Substitutions in an antibody Fv modelled against a helix-hairpin-helix protein

The target is a helix-hairpin-helix DNA-binding motif class 1 domain-containing protein from Polyangiaceae, possibly a single domain of it.

Target sequence: MLDGGIADAEVPATAVLPDGRVVLNLASAEDLRRLPGIGPTKAAGILALRMKLKRFRKIEDLRRVKGIGRRSLERLRPLCVVDPP

Starting Fv (chains H: and L:, each numbered sequentially; target residues carry no prefix): VH: EVQLVESGGGLVQPGGSLRLSCAASGFTLSNYVIHWVRQAPGKGLEWVAYIFTKFDLKSYADSVKGRFTISADTSKNTAYLQMNSLRAEDTAVYYCARGKPSRLPIELYWGQGTLVTVSS VL: DIQMTQSPSSLSASVGDRVTITCRASQSIYIALAWYQQKPGKAPKLLIYSASSLQSGVPSRFSGSRSGTDFTLTISSLQPEDFATYYCQQNYEGPGTFGQGTKVEIK

This is the structural model for those sequences.
């Protein structure tokens, strides 16, 4: 995979801030899988929702993804931002 | 090995219809976003529509909403663009392209294009 | 919608020249910009993604940069195979929009 197989050694993730937070509106599926509880299915669901909305406007939008409820959102909230600060 | 092949283009009168096909091989079409992008003669690229079959998502450019319908047949690994009420300004080469589910650009896998000419 | 204004619309250059092409976004798109090359009768080819990341297999003479909403594609030493039309595409708000294109012609 051109953009998925070389992320850690050769090409750093462009959607991960220096403090480790994931930028939701720039993240790839691989970037999203860094998040706890976010496997391939949920990462794809997050990306599909982002496409439907054109972009996320608030972190609470993530609750519309199947499998992301209130408890999951609160766990994710300190680990993500919608856009770069 | 990844390949996309467009077909179904041709000459049609204004108000007519055509159905374009995008046959995919080397990958499972439903796992990727499939785009239609068109290019009028001597002009730039214009996005037309996408389908993401896995999540039942479709979207259309304003210029084609209500006239064009994107669909896919997963058993044939093929996407379609049904174009109705065609106008002279729809004349273009129509490409299908595989997109990434992220916001990344359309991938390097584009078809060869199929020409649609709308003319009296 | 996000408008991408690309300039110049065309330019003439000689082999070995440094060529720069710019795109300006009508609003912030952060780094979500791609550059494509298209030769006559061919489908576009991805060169740069995320403003400055080089696609695999693309020669290192191609580079991309960003300053705010202004994006630049640079070809450091133009080669005969680089005569083509170049397009930018914003990828921040889907579906993406393309610039109008820049035709690079032999002088």
């Amino acid at each position: 995979m051109l953009d998925g197989g070389i992320a850690d050694a050769e090409v750093p993730a462009t959607a991960v801030l220096p403090d480790g937070r994931v930028v939701l509106n720039l993240a790839s599926a691989e970037d999203l899988r860094r998040l706890p509880g976010i496997g391939p299915t949920k990462a794809a669901g997050i990306l599909a929702l982002r496409m439907k909305l054109k972009r996320f406007r608030k972190i609470e939008d993530l609750r519309r993804v199947k499998g992301i409820g209130r408890r999951s959102l609160e766990r994710l909230r300190p680990l993500c931002v919608v856009d770069p600060p | 090995e990844v390949q996309l092949v467009e077909s179904g283009g041709g000459l049609v009168q204004p108000g007519g219809s055509l159905r374009l096909s995008c046959a995919a091989s080397g990958f499972t079409l439903s796992n990727y976003v499939i785009h239609w992008v068109r290019q009028a003669p001597g002009k730039g690229l214009e996005w037309v529509a996408y389908i993401f079959t896995k999540f039942d998502l479709k979207s259309y450019a304003d210029s084609v909403k209500g006239r064009f319908t994107i669909s896919a047949d997963t058993s044939k690994n093929t996407a379609y663009l049904q174009m109705n009420s065609l106008r002279a300004e729809d004349t273009a080469v129509y490409y299908c392209a595989r997109g990434k589910p992220s916001r990344l650009p359309i991938e390097l896998y584009w078809g060869q294009g199929t020409l649609v000419t709308v003319s009296s | 919608d996000i408008q991408m204004t690309q300039s110049p619309s065309s330019l003439s250059a000689s082999v070995g020249d440094r060529v720069t092409i710019t795109c300006r976004a009508s609003q912030s798109i952060y780094i979500a910009l791609a550059w494509y090359q298209q030769k006559p009768g061919k489908a576009p080819k991805l060169l740069i993604y995320s403003a400055s990341s080089l696609q695999s297999g693309v020669p290192s003479r191609f580079s991309g940069s960003r300053s705010g909403t202004d994006f630049t594609l640079t070809i450091s030493s133009l080669q005969p195979e680089d005569f083509a039309t170049y397009y930018c595409q914003q990828n921040y708000e889907g579906p993406g929009t393309f610039g109008q294109g820049t035709k690079v012609e032999i002088k």

No measurements enter this account; every structure and every effect on binding is predicted.

The first step puts lysine in place of L:Ser53, a CDR-L2 residue with no lasting target contact. Predicted affinity after the substitution is essentially unchanged. The lysine only grazes Ala13, and L:Arg66 comes to rest against Val11. These peripheral contacts apparently add little, and the starting design remains the template for further substitutions.

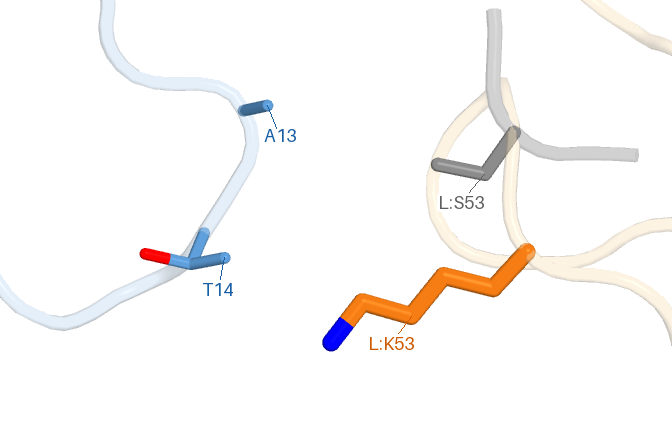
Lysine in place of L:Ser53, with Ala13 and Thr14; in close-ups the old side chain is gray, the new one orange and target residues blue. The close-ups each come from a single predicted structure, whose polar contacts are dashed; some don't hold up in repeat predictions, and the text doesn't count them.

Next comes tyrosine in place of H:Leu108, which lies in CDR-H3 without regularly touching the target. The model indicates no real change in binding. Although the pose shifts, the larger ring finds no partner either, and the template keeps its leucine.

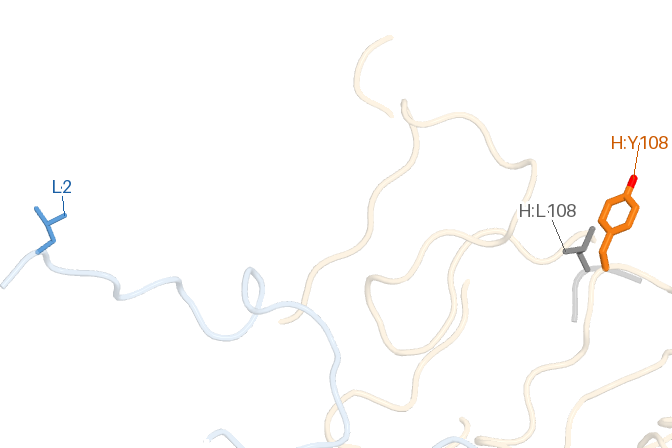
Tyrosine in place of H:Leu108, with target Leu2.

The third step combines phenylalanine in place of L:Tyr49 with asparagine in place of L:Tyr92. The former tyrosine, in the framework, brushes Val11; the latter, in CDR-L3, lies against Asn25, Arg55 and Asp83 and hydrogen-bonds to Asp83. Against the target, the pair makes for a far worse predicted binder and is dropped. No reliable pose emerges. L:Tyr92 has more contacts to lose and is the likelier cause, but this step cannot separate the two.

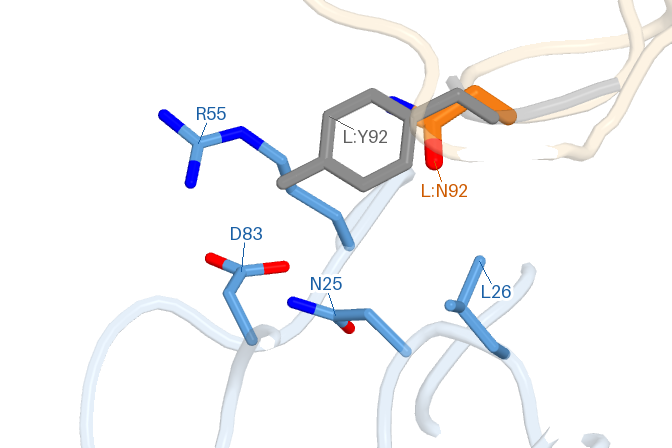
Asparagine in place of L:Tyr92, overlaid on the template's pose, with Asn25, Leu26, Arg55 and Asp83.

Arginine is then placed at L:Glu93, a CDR-L3 residue that contacts Lys54 and Arg55 and forms salt bridges with Arg55 and Arg57. As a result, much of the predicted affinity is lost. The pose moves and the arginine retains only the Lys54 contact. Reversing the charge probably turns attraction to this basic loop into repulsion, so the glutamate stays.

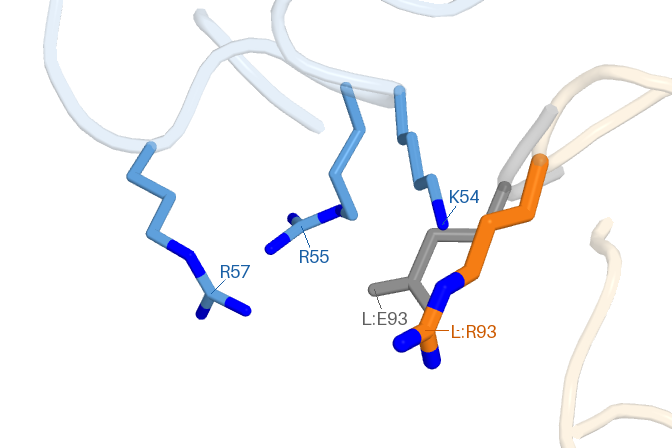
Arginine in place of L:Glu93, with Lys54, Arg55 and Arg57.

The fifth step tests arginine in place of L:Tyr30, whose ring extends from CDR-L1 to Asp83 and Pro84. Compared with the template, the computed outcome is strongly negative for binding, and the tyrosine is kept. The complex cannot be modelled with confidence. Arginine might seem suited to Asp83, but the site may depend more on a flat ring, a common partner for proline.

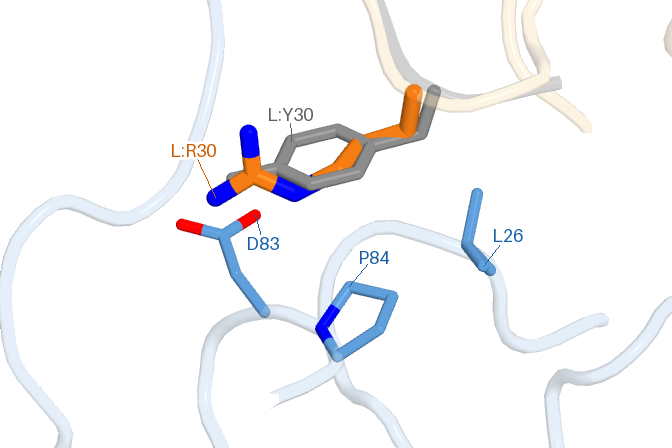
Arginine in place of L:Tyr30, with Leu26, Asp83 and Pro84.

Two CDR-H3 substitutions follow together: lysine in place of H:Pro101, which rests on Leu47, and arginine in place of H:Ser102, which lightly touches Ala27, Ser28, Ala29, Leu47 and Arg50. Predicted affinity is sharply reduced, and neither is adopted. There is no dependable pose to inspect. Two long cationic side chains may fit poorly near Leu47 and Arg50, and removing the proline may also loosen the loop.

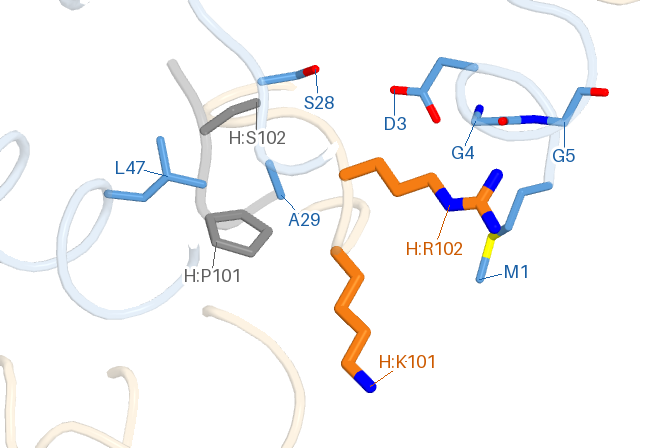
Lysine in place of H:Pro101 and arginine in place of H:Ser102, overlaid on the template's pose, with target residues including Ser28, Ala29 and Leu47.

The seventh step pairs serine in place of H:Phe55 with valine in place of the lightly engaged H:Ser102. The phenylalanine, in CDR-H2, covers Ala44, Gly45 and Ala48 on a target helix. The prediction is a much worse binder with no settled pose, and the template stands. Such small helix residues leave a flat surface that a ring can cover and serine probably cannot, though crowding by the branched valine could matter as well.

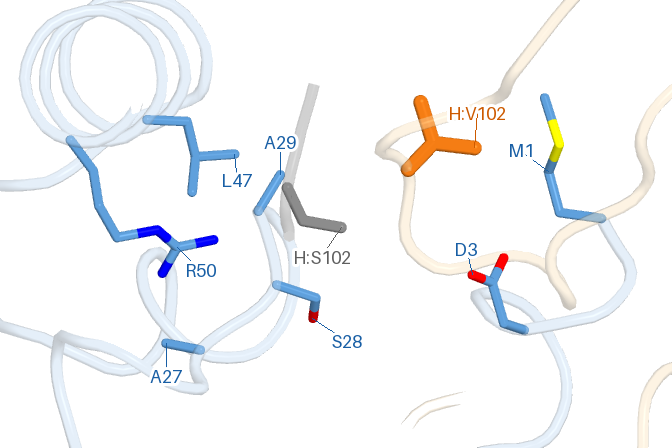
Valine in place of H:Ser102, overlaid on the template's pose, with target residues including Ala27, Ser28, Ala29, Leu47 and Arg50.

Leucine in place of L:Ile31 alters a CDR-L1 residue that just reaches Leu26. It makes for a binder predicted to be about equal to the template. In a shifted pose, the leucine skims Pro12 instead. One marginal contact seems to replace another, and isoleucine is retained.

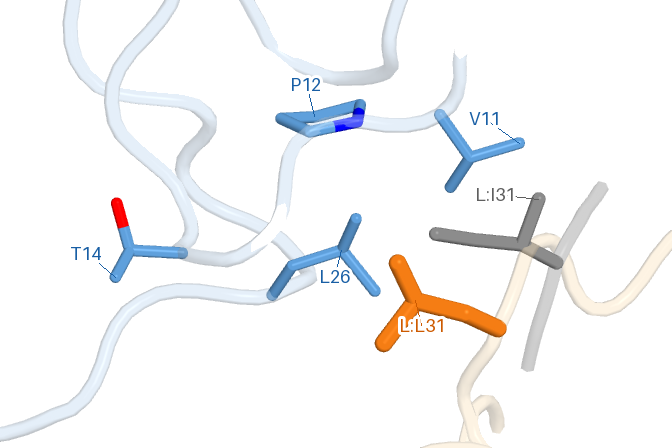
Leucine in place of L:Ile31, with Val11, Pro12, Thr14 and Leu26.

The ninth step puts asparagine in place of L:Tyr49, the framework residue at the edge of Val11. Predicted affinity is neither appreciably gained nor lost, and the template is unaltered. The pose shifts and the asparagine has no consistent contact. The ring appears dispensable, which points further toward L:Tyr92 as the cause in the third step.

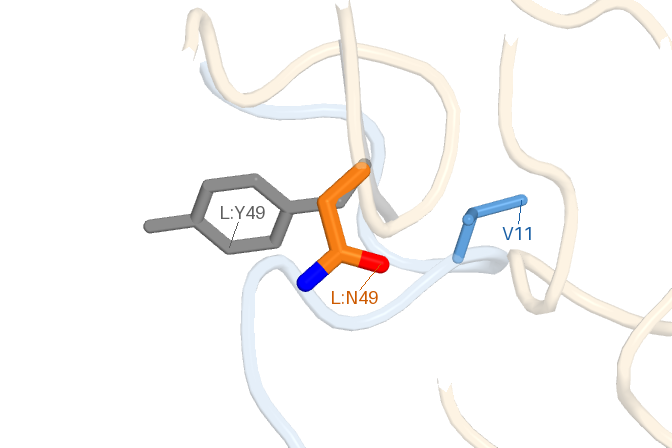
Asparagine in place of L:Tyr49, with Val11.

Arginine next enters in place of both H:Leu57, which lies against Ala48 and Lys52 from CDR-H2, and H:Lys100, a CDR-H3 residue with no stable contact. The computed outcome is heavily negative for binding, so the pair is discarded. The model gives no trustworthy pose. Exchanging a nonpolar contact for a positive charge beside Lys52 is a plausible cause, but neither substitution is tested alone.

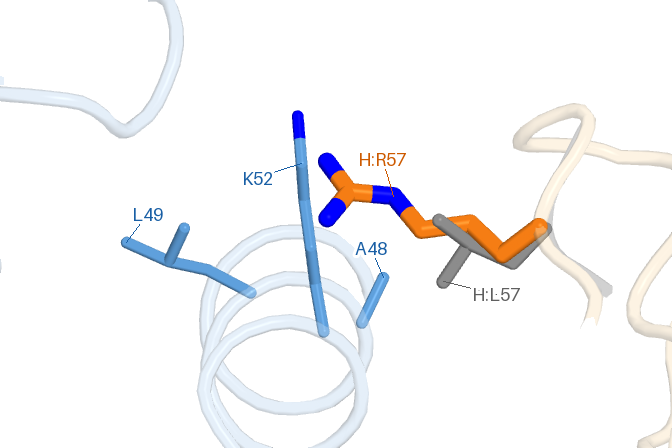
Arginine in place of H:Leu57, overlaid on the template's pose, with Ala48, Leu49 and Lys52.

The eleventh step puts leucine in place of H:Glu107, a CDR-H3 residue that does not engage the target. Predicted affinity improves, and this variant becomes the template. The leucine makes no persistent contact itself, but the pose shifts and H:Leu104 now meets Met51. The benefit is probably indirect, perhaps through how the loop sits once the charge is removed.

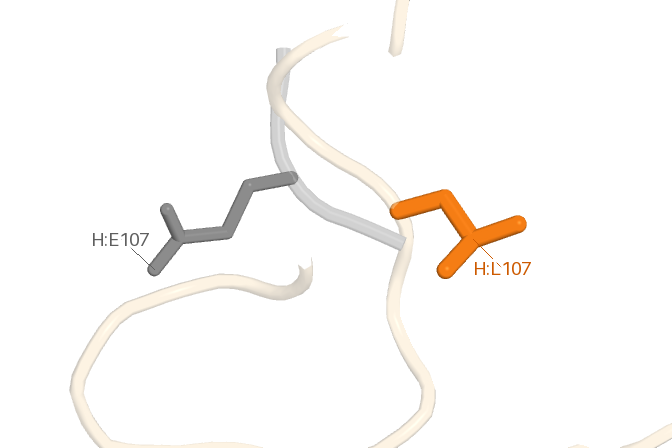
Leucine in place of H:Glu107, with the earlier binder overlaid on the new pose and no target residue near enough to draw.

On this template, methionine in place of H:His35 changes a CDR-H1 residue at the fringe of Met51. The prediction is little or no change in binding, and histidine is kept. The methionine touches Met51 just as faintly, while H:Pro105 gains a contact with it. An added contact with Met51 evidently does not guarantee a benefit.

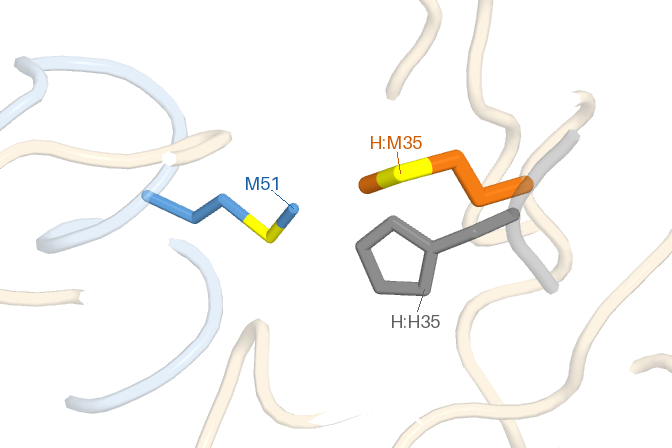
Methionine in place of H:His35, with Met51.

The thirteenth step swaps two CDR-H3 neighbours, with proline in place of H:Leu104 and leucine in place of H:Pro105. Beforehand, the leucine contacts Leu47 and Met51, and the proline has no regular partner. Against the target, the swap makes for a better predicted binder and is carried forward as the template. The pose shifts, the Leu47 contact at this position disappears, and both new residues sit against Met51. Moving the proline may shape the loop to enclose the methionine more snugly; the credit belongs to the pair.

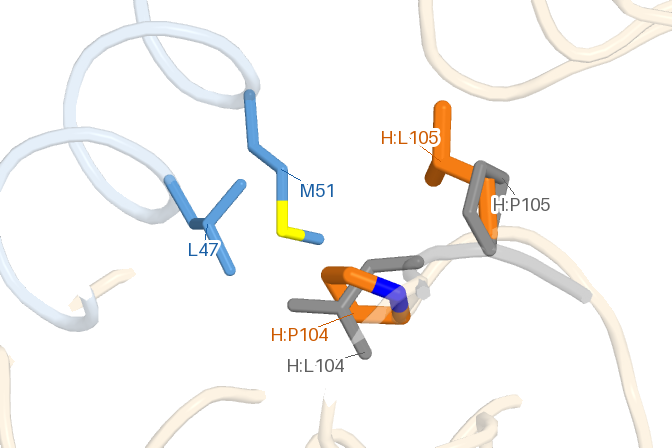
Proline in place of H:Leu104 and leucine in place of H:Pro105, with Leu47 and Met51.

Asparagine in place of L:Tyr92 is now tested alone, with the tyrosine still contacting Asn25, Arg55 and Asp83 and hydrogen-bonding to Asp83. A large share of predicted affinity is lost, and the tyrosine stays. Asparagine makes only a hydrogen bond to Arg55, and L:Tyr30 loses Asp83; a new salt bridge from L:Arg66 to Asp8 does not compensate. The short amide probably cannot span the target loops that the ring joins.

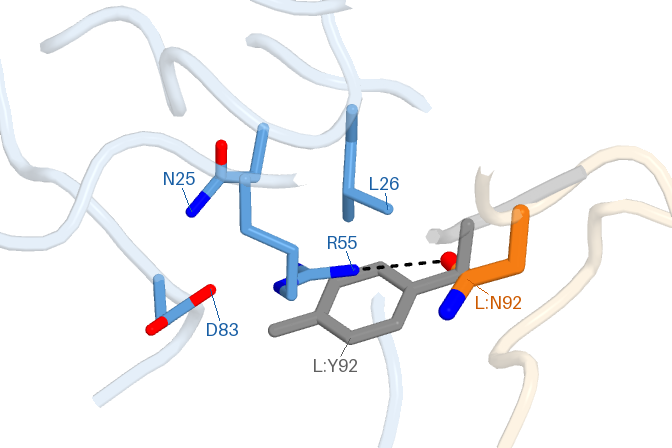
Asparagine in place of L:Tyr92, with Asn25, Leu26, Arg55 and Asp83.

The fifteenth step puts asparagine in place of L:Tyr30, which in this template contacts Leu26, Asp83 and Pro84. The computed outcome is again strongly negative for binding, and the substitution is rejected. Only the Leu26 contact survives. L:Tyr92 also loses its packing with Asn25 and Asp83, and L:Gly94 its backbone hydrogen bond to Lys54. Together with the arginine result, this suggests that the ring braces the neighbouring light-chain contacts.

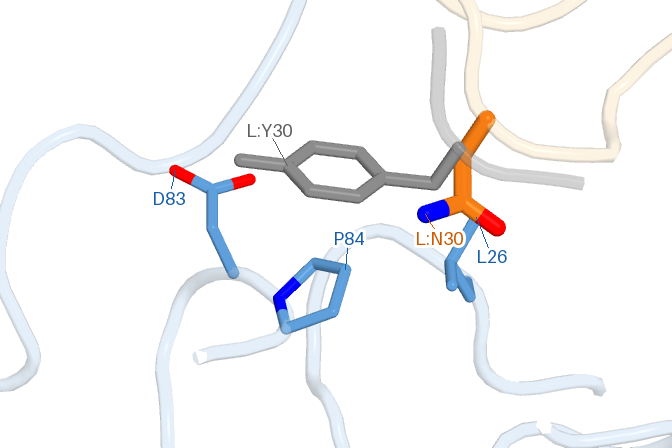
Asparagine in place of L:Tyr30, with Leu26, Asp83 and Pro84.

Tryptophan in place of H:Phe55, the cover for Ala44, Gly45 and Ala48, is then combined with leucine in place of L:Tyr92, the partner of Asn25, Arg55 and Asp83. Predicted affinity is greatly reduced, and the template is retained. Tryptophan keeps Gly45 and Ala48 but misses Ala44, while leucine reaches only Arg55 and cannot hydrogen-bond to Asp83. Losing the tyrosine could explain the result, leaving the tryptophan's own effect uncertain.

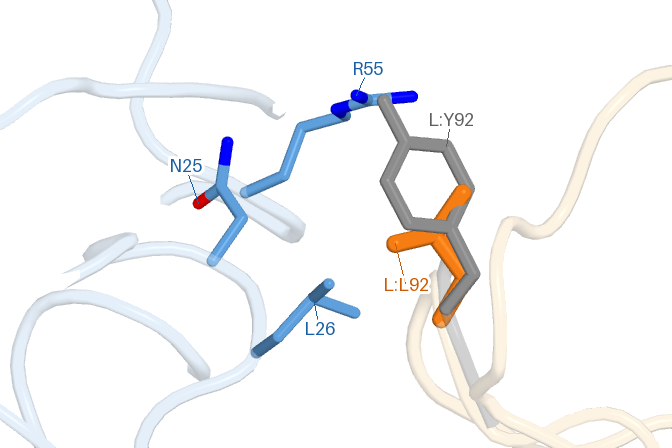
Leucine in place of L:Tyr92, with the earlier binder overlaid on the new pose, beside Asn25, Leu26 and Arg55.

The seventeenth step pairs glycine in place of H:Ser102 with lysine in place of L:Tyr92, whose contacts are as before. In this template the serine lies against Ala29, shares a backbone hydrogen bond with it and hydrogen-bonds to Glu30. The prediction is a far worse binder, and neither substitution is kept. In a shifted pose, glycine bonds to the backbones of Ile6 and Ala29 but loses Glu30, and lysine brings its positive charge close to Arg55. H:Arg103 loses a hydrogen bond to the Leu26 backbone and a salt bridge to Asp31, and L:Gly94 its bond to Lys54. Repulsion and the missing ring are likely contributors, although the glycine may share responsibility.

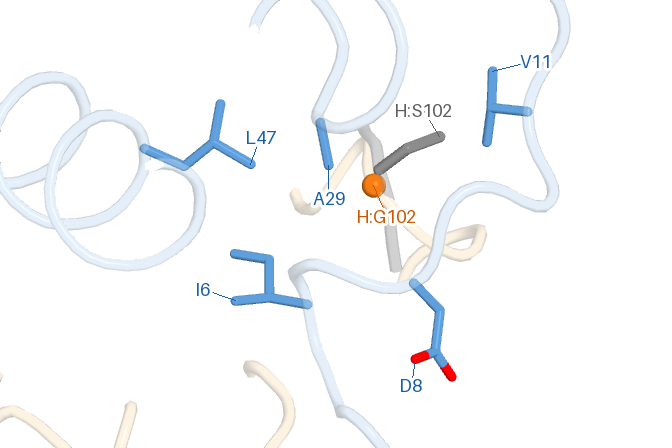
Glycine in place of H:Ser102, with the earlier binder overlaid on the new pose, beside target residues including Ile6, Ala29 and Leu47.

The best design overall is the template from the thirteenth step, carrying H:Pro104, H:Leu105 and H:Leu107. It is predicted to bind far better than the starting Fv, with a confidently modelled interface.

Final Fv: VH: EVQLVESGGGLVQPGGSLRLSCAASGFTLSNYVIHWVRQAPGKGLEWVAYIFTKFDLKSYADSVKGRFTISADTSKNTAYLQMNSLRAEDTAVYYCARGKPSRPLILLYWGQGTLVTVSS VL: DIQMTQSPSSLSASVGDRVTITCRASQSIYIALAWYQQKPGKAPKLLIYSASSLQSGVPSRFSGSRSGTDFTLTISSLQPEDFATYYCQQNYEGPGTFGQGTKVEIK

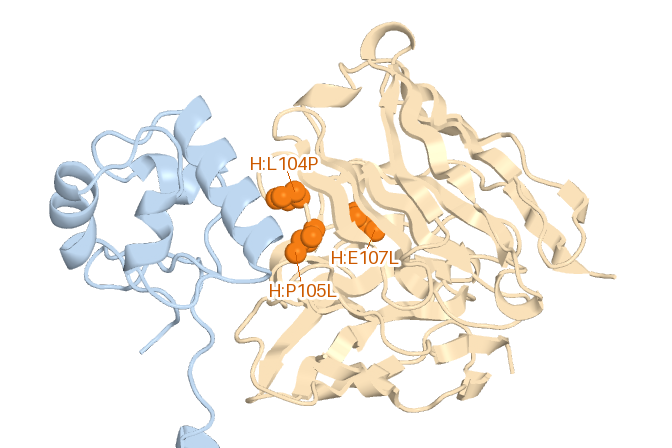
The final complex, with the target pale blue, the binder pale orange and side chains that differ from the start as orange spheres.

For this target, the predictions favor nonpolar cover over the helix face from Ala44 to Lys52. H:Val33, H:Tyr50, H:Pro104 and H:Leu105 surround Met51, with H:Tyr50 also hydrogen-bonding to its backbone, while H:Phe52, H:Phe55 and H:Leu57 gather around Ala48. Leucine is preferred to glutamate at H:107, despite lacking a direct contact. In the model, a small polar H:Ser102 suits Ala29 and Glu30, and H:Arg103 pairs with Asp31. The evidence for H:55, H:57 and H:102 comes only from paired substitutions.

On the light chain, the predictions favor tyrosines at L:30 and L:92 around Asp83, and an acidic L:93 facing Arg55 and Arg57, beside the backbone bond from L:Gly94 to Lys54. They argue against replacing either tyrosine with a non-aromatic residue and against adding positive charge near the target's basic loop. The substitutions tried at H:35, H:108, L:31, L:53 and, on its own, L:49 make little predicted difference.